Substitutions in a helical minibinder against an Actinomycetes ribosomal subunit interface protein

The binder covers a mostly helical surface on the target, a ribosomal subunit interface protein from Actinomycetes. Two target helices and nearby loops present a mix of small and nonpolar residues, a histidine and several acidic side chains. The binder has 66 residues and faces this surface mainly with the first of its two helices.

Target sequence: MQIQVNTDNNVDSGDQLTKLVEDGIEMALGPQSMRITRVDVHFGDESAGRATEADMKCMIEVRPASHEPVVVTDHASTTEEAFHGAVDKMQHLLASLFGKLDDRHPGQPSGKRS

Starting binder sequence: SEKEEILMELWNYYHSLYLKRRKVRKLIKKAEKAGDEVAEDLKELFELVDKAIEKTSKAIEAVKAA

The predicted pose of the binder on its target:
Amino acid sequence: MQIQVNTDNNVDSGDQLTKLVEDGIEMALGPQSMRITRVDVHFGDESAGRATEADMKCMIEVRPASHEPVVVTDHASTTEEAFHGAVDKMQHLLASLFGKLDDRHPGQPSGKRS
Amino acid sequence: SEKEEILMELWNYYHSLYLKRRKVRKLIKKAEKAGDEVAEDLKELFELVDKAIEKTSKAIEAVKAA
């Protein structure tokens, strides 16, 4: 499972944000990592249009091995909060998606044969 | 491993605290907009949740270092 983190020019990016995201994706999506080829995380600052309140956007795109990419977005006052909100959405989306895919392929072998 | 299980549980708790802190922040904004004095109690709750995030982060790093 490859993880890539990108930020818009107007977002303060640093080693702390990159580490937060890499660790968070590994913890949150790691149990599904054999079904995921790539995760892209992108941060944007959308505050400029409102001028009065921070509006940080986090977008997570997951590329499953056997399905088209799926995308979630979330917005919060900080990049950290936007990230955790987007992770929560992606976990729910992937649980539903992989549940549906498993239902379409009944009898596929599990790792518990012994 | 036991270490990996502990890390996963701590991270899930850490993650849930961020989600709760975000909800508390939204409640503070609603209370302030309404002029409701409960906003001060919610700000205290926010600080407690924020402290819990800090402590959980330290616990995760301590477990990784062990």
């Amino acid at each position: 499972m490859q993880i890539q983190v990108n930020t818009d020019n107007n977002v303060d990016s640093g080693d702390q944000l990159t580490k937060l995201v890499e660790d968070g994706i590994e913890m949150a999506l790691g149990p599904q990592s054999m079904r995921i080829t790539r995760v892209d995380v992108h941060f944007g600052d959308e505050s400029a249009g409102r001028a009065t309140e921070a509006d940080m956007k986090c977008m997570i795109e997951v590329r499953p091995a056997s399905h088209e990419p799926v995308v979630v977005t979330d917005h919060a006052s900080t990049t950290e909060e936007a990230f955790h909100g987007a992770v929560d959405k992606m976990q729910h989306l992937l649980a539903s998606l992989f549940g549906k895919l498993d239902d379409r392929h009944p009898g596929q072998p599990s790792g518990k044969r012994s | 491993s036991e270490k990996e299980e502990i890390l996963m549980e701590l991270w899930n708790y850490y993650h849930s605290l961020y989600l709760k802190r975000r909800k508390v922040r939204k409640l503070i904004k609603k209370a302030e907009k309404a002029g409701d004095e409960v906003a001060e109690d919610l700000k205290e709750l926010f600080e407690l949740v924020d402290k819990a995030i800090e402590k959980t982060s330290k616990a995760i790093e301590a477990v990784k270092a062990a």

At the start, binder Trp11 lies against target Gly24, Met27 and Ala28, while binder Tyr14, His15 and Tyr18 gather around target His84. Each variant is built on the running best and compared with it. All structures and binding effects here are computed, and none is measured.

1. Arg22Gln+Glu61Ala is predicted to leave binding about the same. Binder Arg22 had a salt bridge to target Asp74 and a hydrogen bond to the His75 backbone; glutamine instead rests against target Ala76 and Glu81. Ala61 gives up a salt bridge to target Lys19, and binder Met8 picks up target Met27. Either the lost bridges are worth little or the changes offset each other. The starting design remains the running best.

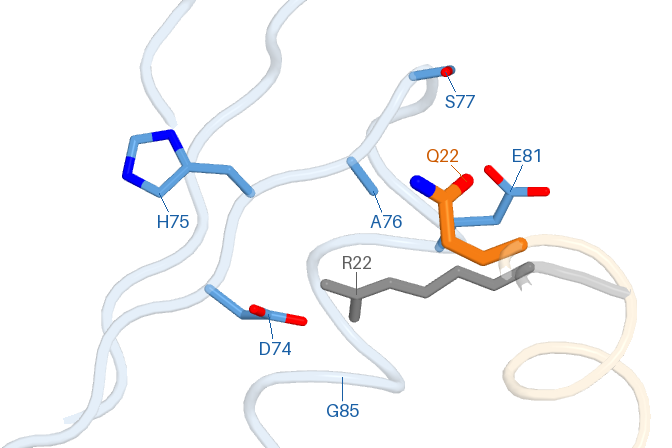
Arg22Gln near target Asp74, His75, Ala76 and Glu81, with the old side chain in gray, the new one in orange and target residues in blue. The close-ups each come from a single predicted structure, whose polar contacts are dashed; the description keeps to bonds found in a majority of the models.

2. Tyr18Phe is computed to be roughly neutral. The binder's ring still lies against target Glu80 and His84 and now also meets Glu81, while binder Tyr14 gains a hydrogen bond to Glu80. Position 18 therefore seems to work through its ring, with little need for the hydroxyl. Tyrosine stays.

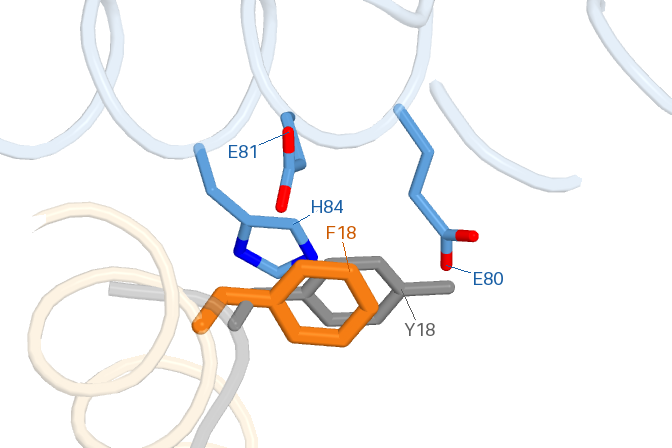
Tyr18Phe with target Glu80, Glu81 and His84.

3. Glu61Ala alone makes no appreciable difference to predicted binding and is not kept. On the binder's second helix, Glu61 paired with target Lys19 but also sat near the like charge of target Asp23. Alanine has no lasting contact, so an attraction and a repulsion disappear together and may cancel. This suggests that Arg22Gln was also close to neutral in variant 1.

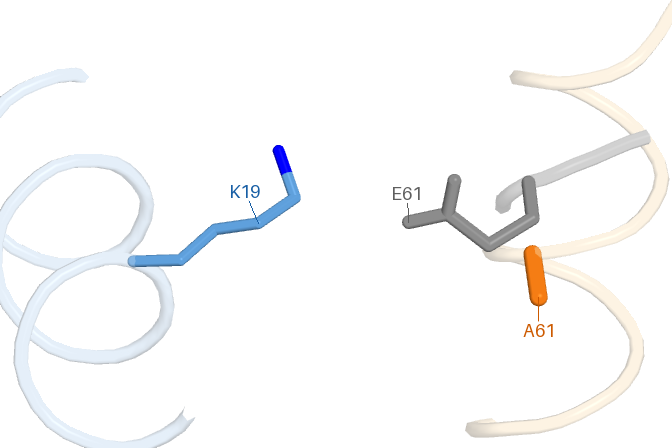
Glu61Ala with target Lys19.

4. Arg25His+Lys29Phe is about as good a predicted binder as the running best, which stands. Binder Arg25 and Lys29 had salt bridges to target Glu81 and Glu53, respectively, and neither replacement holds a contact. Binder Arg22 now pairs with Glu81, and binder Tyr18 hydrogen-bonds to target Glu80. Neighbors may be compensating, and exposed salt bridges often add little anyway because water competes for both charges.

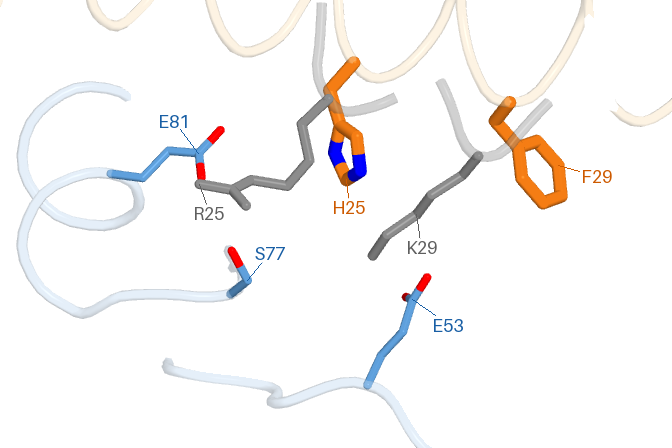
Arg25His+Lys29Phe with target Glu53, Ser77 and Glu81.

5. Met8Gln is predicted to improve binding and becomes the running best. Early in the binder's first helix, Met8 leaned on target Pro31 in a loop. Glutamine lies along target Met27 and hydrogen-bonds to its backbone. It has about methionine's reach but ends in an amide, and that added bond is the likely benefit. Binder Glu61 also stops crowding target Asp23, although removing that repulsion with Glu61Ala brought no net gain.

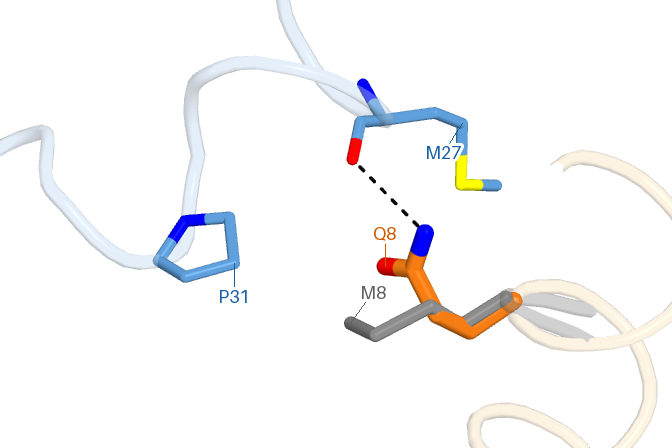
Met8Gln with target Met27 and Pro31.

6. His15Phe is predicted to impair binding severely and is dropped. Binder His15 sits at the center of the interface, hydrogen-bonding to target His84 and fitting against His84, Val87 and Asp88. Phenylalanine is larger and cannot make that bond. The complex no longer has a reliable modelled arrangement, so no new contacts can be described.

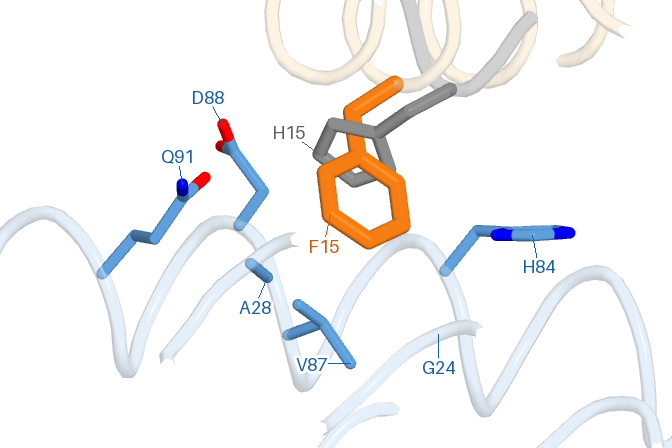
His15Phe with target Gly24, Ala28, His84, Val87, Asp88 and Gln91.

7. His15Tyr is a far poorer predicted binder, again with no dependable placement on the target. Tyrosine can hydrogen-bond, but its hydroxyl lies well beyond the position of histidine's ring nitrogens. Together with variant 6, this suggests that the site beside target His84 needs a compact ring with a correctly placed polar atom. His15 stays.

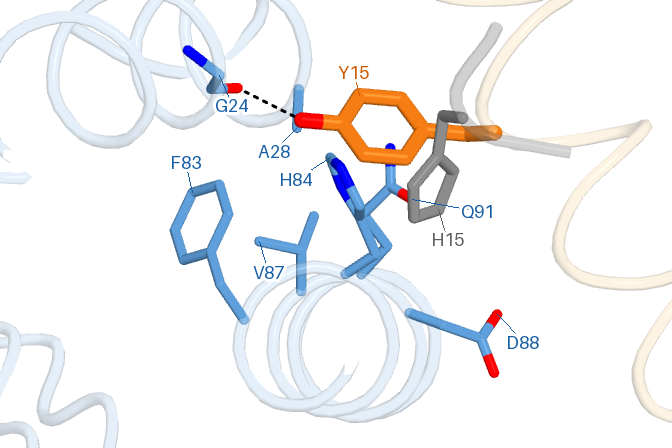
His15Tyr with target Gly24, Ala28, His84, Val87, Asp88 and Gln91.

8. Leu19Phe is computed to be unfavorable and is set aside. Binder Leu19 rests on target Asp88, and phenylalanine keeps that contact while adding target Gly85. Elsewhere, binder Arg22 loses its hydrogen bond to the target His75 backbone, and binder Glu61 again approaches target Asp23. The broad, rigid ring may fit less well than leucine and nudge the binder, despite touching more of the target.

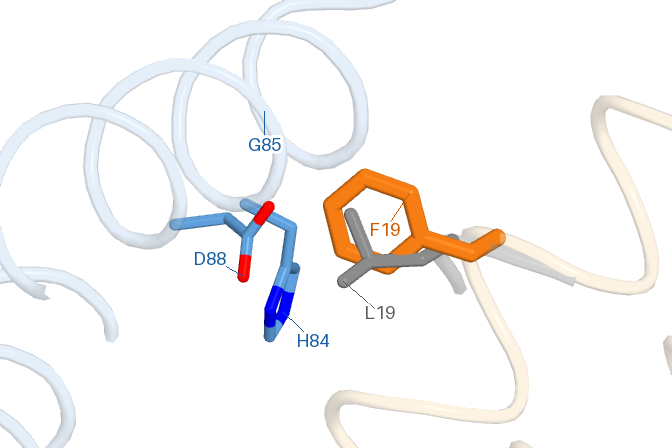
Leu19Phe with target His84, Gly85 and Asp88.

9. Tyr18Gly+Ala62Lys is predicted to diminish binding sharply and is discarded. Binder Tyr18 covered target Glu80 and His84, whereas glycine only grazes His84. Position 62 has no regular target contact in either form. New contacts from binder Tyr14 to target Leu20 and Glu80, and from binder Leu19 to His84, do not make up the difference. Losing the ring and putting flexible glycine in a helix is the likelier cause, but the two substitutions are not tested separately.

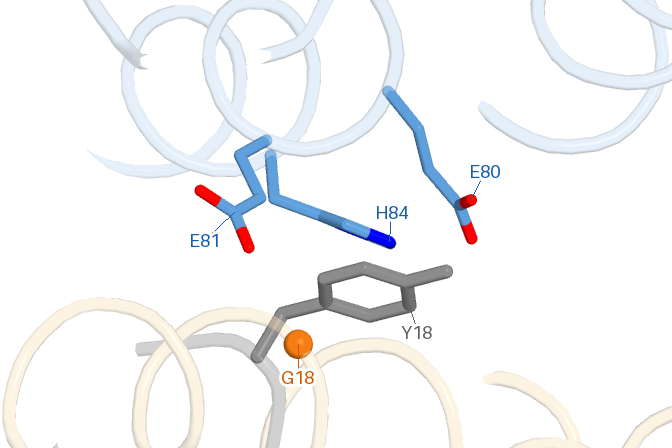
Tyr18Gly with target Glu80, Glu81 and His84.

10. Leu19Lys+Arg25Phe is a poorer predicted binder and is not carried forward. The binder's new lysine still lies on target Asp88 and adds a salt bridge to it. Phe25 loses the bridge to target Glu81, which binder Arg22 takes up. Since variant 4 tolerated losing Arg25, suspicion falls on position 19, where a charge pair may not replace leucine's nonpolar fit. Phenylalanine at 25 could also contribute.

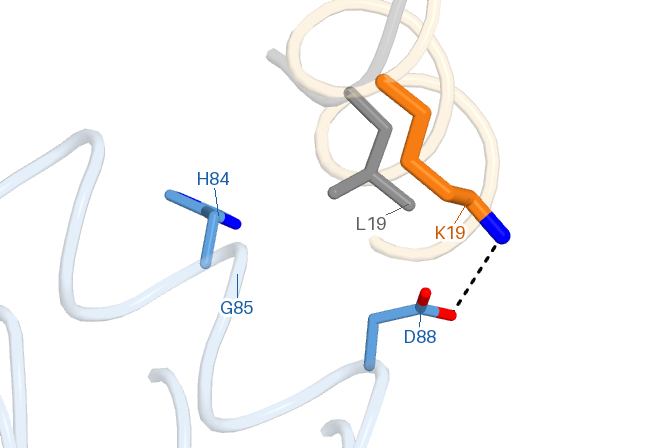
Leu19Lys with target His84, Gly85 and Asp88.

11. Arg21Lys+Val38Ala is predicted to boost binding, and both substitutions enter the running best. Binder Arg21, which began with a salt bridge to target Glu81, hardly reaches it in the Gln8 design. Lysine settles against Glu81 and forms the bridge. Position 38, in the binder's second helix, has no stable target contact before or after, though alanine generally suits helices better than valine. Either substitution, or both, could supply the gain.

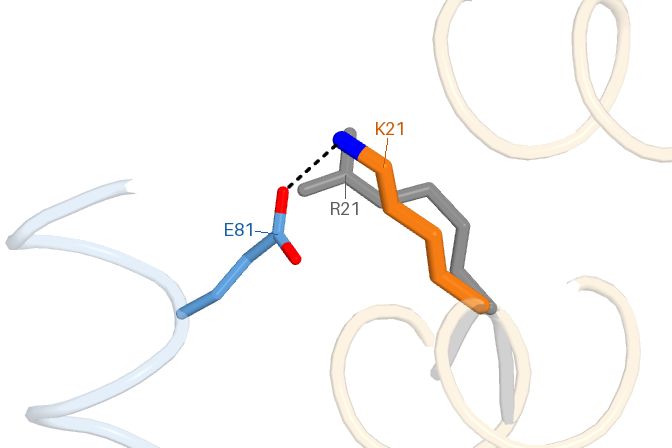
Arg21Lys with target Glu81.

12. Gln8Val+Ala66Gln is predicted to impair binding, so the running best is unchanged. Binder Gln8 lay along target Met27 and bonded to its backbone. Valine is short, has no polar group and only brushes Met27. Position 66, at the binder's tip, makes no sustained contact either way. The result fits a useful role for the glutamine amide, without isolating it.

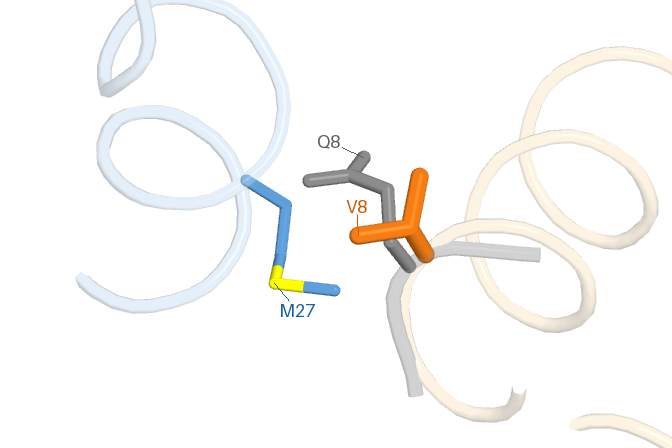
Gln8Val with target Met27.

13. Leu7Phe+Leu19Val is computed to be strongly unfavorable, and neither is kept. Binder Leu7 scarcely met target Met27, while phenylalanine lies against both Asp23 and Met27. Binder Val19 retains leucine's contact with target Asp88. These contacts do not explain such a large loss. Valine's shorter reach and weaker helix preference, or crowding by the new ring, are possibilities.

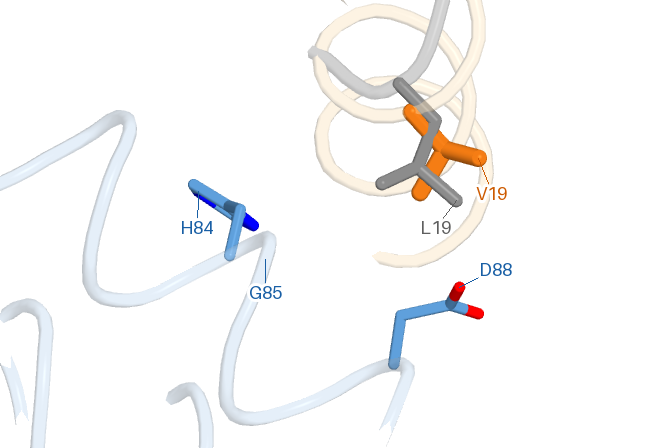
Leu19Val with target His84, Gly85 and Asp88.

14. Arg22Ser+Lys30Ala is a better predicted binder and takes over as the running best. Binder Arg22 reached out to target Asp74 and the His75 backbone; serine gives up both and hydrogen-bonds to target Glu81. Binder Leu19 gains contact with target His84, and binder Arg25 with target Ser77. Position 30 has no persistent target contact in either form. A small residue at 22 may let the helix sit closer, although Lys30Ala could share the credit.

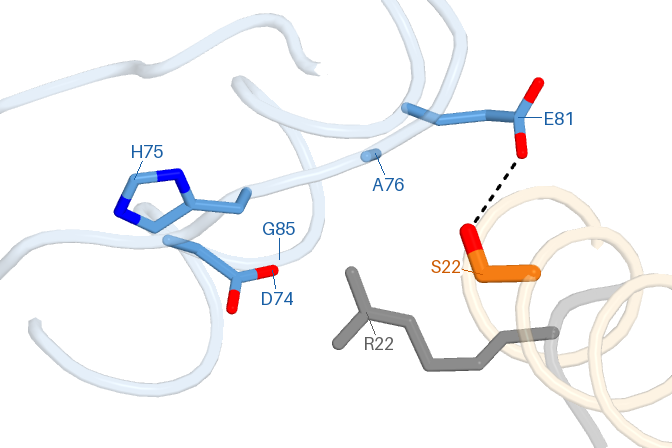
Arg22Ser with target Asp74, His75, Ala76 and Glu81.

15. Gln8Asp+Lys29Ile is predicted to diminish binding greatly and is dropped. Binder Asp8 loses glutamine's hydrogen bond and makes only marginal contact with target Met27. Aspartate is shorter, and its carboxylate cannot donate a hydrogen bond to a backbone carbonyl. Binder Lys29 has no regular target contact in the running best, and neither does isoleucine. Position 8 is thus the more plausible source of the loss.

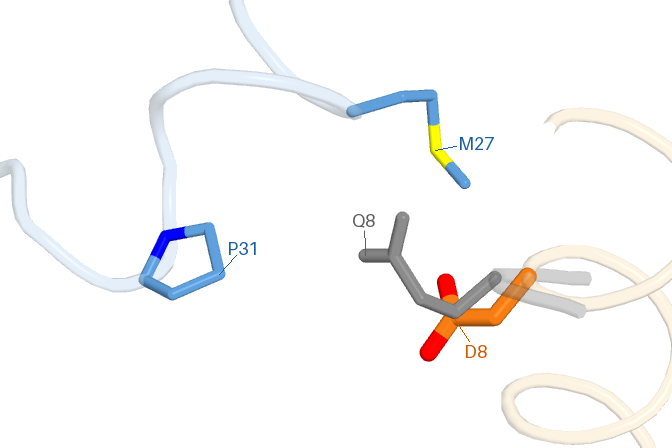
Gln8Asp with target Met27 and Pro31.

16. Glu4Met+Lys29Arg leaves predicted binding essentially level and is not adopted. Binder position 4 holds no contact with the target as either residue. Arg29 forms a salt bridge to target Glu53 that Lys29 lacks in the running best. That pair lies at the rim of the interface, where exposure to water probably limits its value.

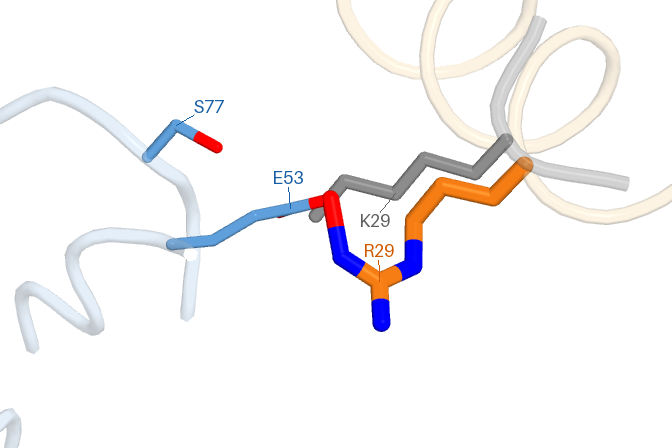
Lys29Arg with target Glu53 and Ser77.

17. Gln8Trp+Tyr14Asn is computed to be unfavorable, and the running best stands. For all its size, binder Trp8 makes little contact with target Met27, and the backbone hydrogen bond is gone. Binder Asn14 loses the contact that tyrosine's ring made with target His84. Two interactions vanish at once, so the cost cannot be assigned to either.

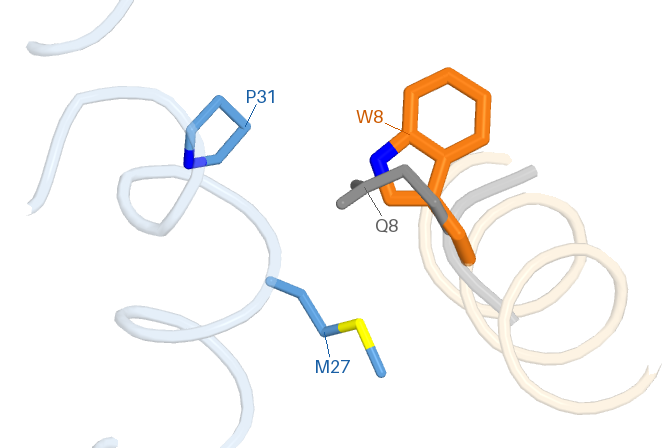
Gln8Trp with target Met27 and Pro31.

18. Leu19Gln is predicted to impair binding heavily, so leucine stays. In the running best, binder Leu19 lies against both target His84 and Asp88. Glutamine loses His84 and only skims Asp88, and a new contact between binder Tyr14 and target Leu20 does not compensate. Considered with the phenylalanine, lysine and valine variants, this suggests that the position needs leucine's shape and nonpolar surface, even beside an acidic target residue.

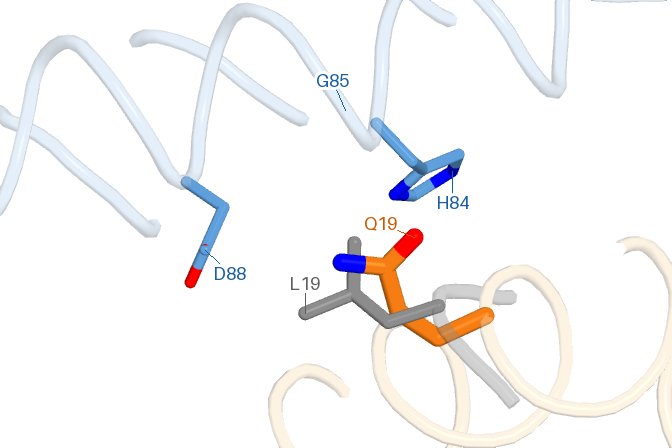
Leu19Gln with target His84, Gly85 and Asp88.

19. Lys29Arg alone is computed to be about neutral and is not kept. Where binder Lys29 had no lasting contact, arginine lies against target Glu53 and forms a salt bridge. As in variant 16, this peripheral pair brings no clear benefit, which suggests that Glu4Met had little effect there as well.

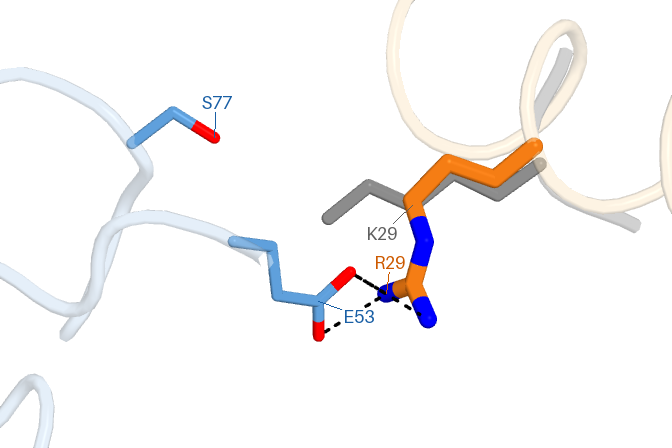
Lys29Arg with target Glu53 and Ser77.

The best design overall is variant 14, which carries Met8Gln+Arg21Lys+Arg22Ser+Lys30Ala+Val38Ala. It is a far better predicted binder than the starting design, and its interface is modelled with confidence.

Final binder sequence: SEKEEILQELWNYYHSLYLKKSKVRKLIKAAEKAGDEAAEDLKELFELVDKAIEKTSKAIEAVKAA

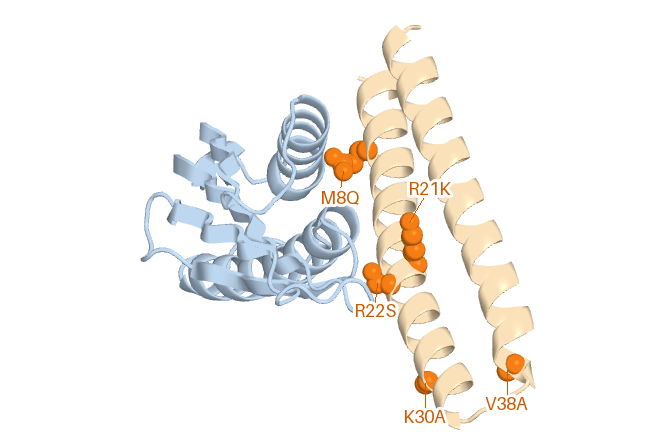
The whole final complex, with the target in pale blue, the binder in pale orange and side chains that differ from the start as orange spheres.

For this target, the predictions favor a binder helix that closely surrounds target His84. Binder His15 supplies a compact, hydrogen-bonding ring, and Leu19 supplies a fitted nonpolar side chain against target His84 and Asp88. Position 18 appears to need an aromatic ring, with tyrosine and phenylalanine about equal. Binder Tyr14 and Trp11 also meet His84, and Trp11 spans target Gly24, Met27 and Ala28, though neither is tested on its own.

At binder position 8, the predictions favor glutamine, which can reach the backbone of target Met27 with its amide. Around target Glu81, they favor Lys21 and a small polar Ser22, with the caveat that each arrived alongside an alanine substitution away from the interface. Binder Arg25 bridges to Glu81 too, but was replaceable in the starting design. Outlying salt bridges to target Glu53, Asp74 and Lys19 appear to add little.

The predictions argue against larger aromatic rings at binder position 15, glycine at 18, and bulkier, shorter or polar replacements for Leu19. Variants with valine, aspartate or tryptophan at position 8 also fare worse, each in combination with another substitution. Overall, they favor preserving the fit around target His84 over adding charge pairs at the rim.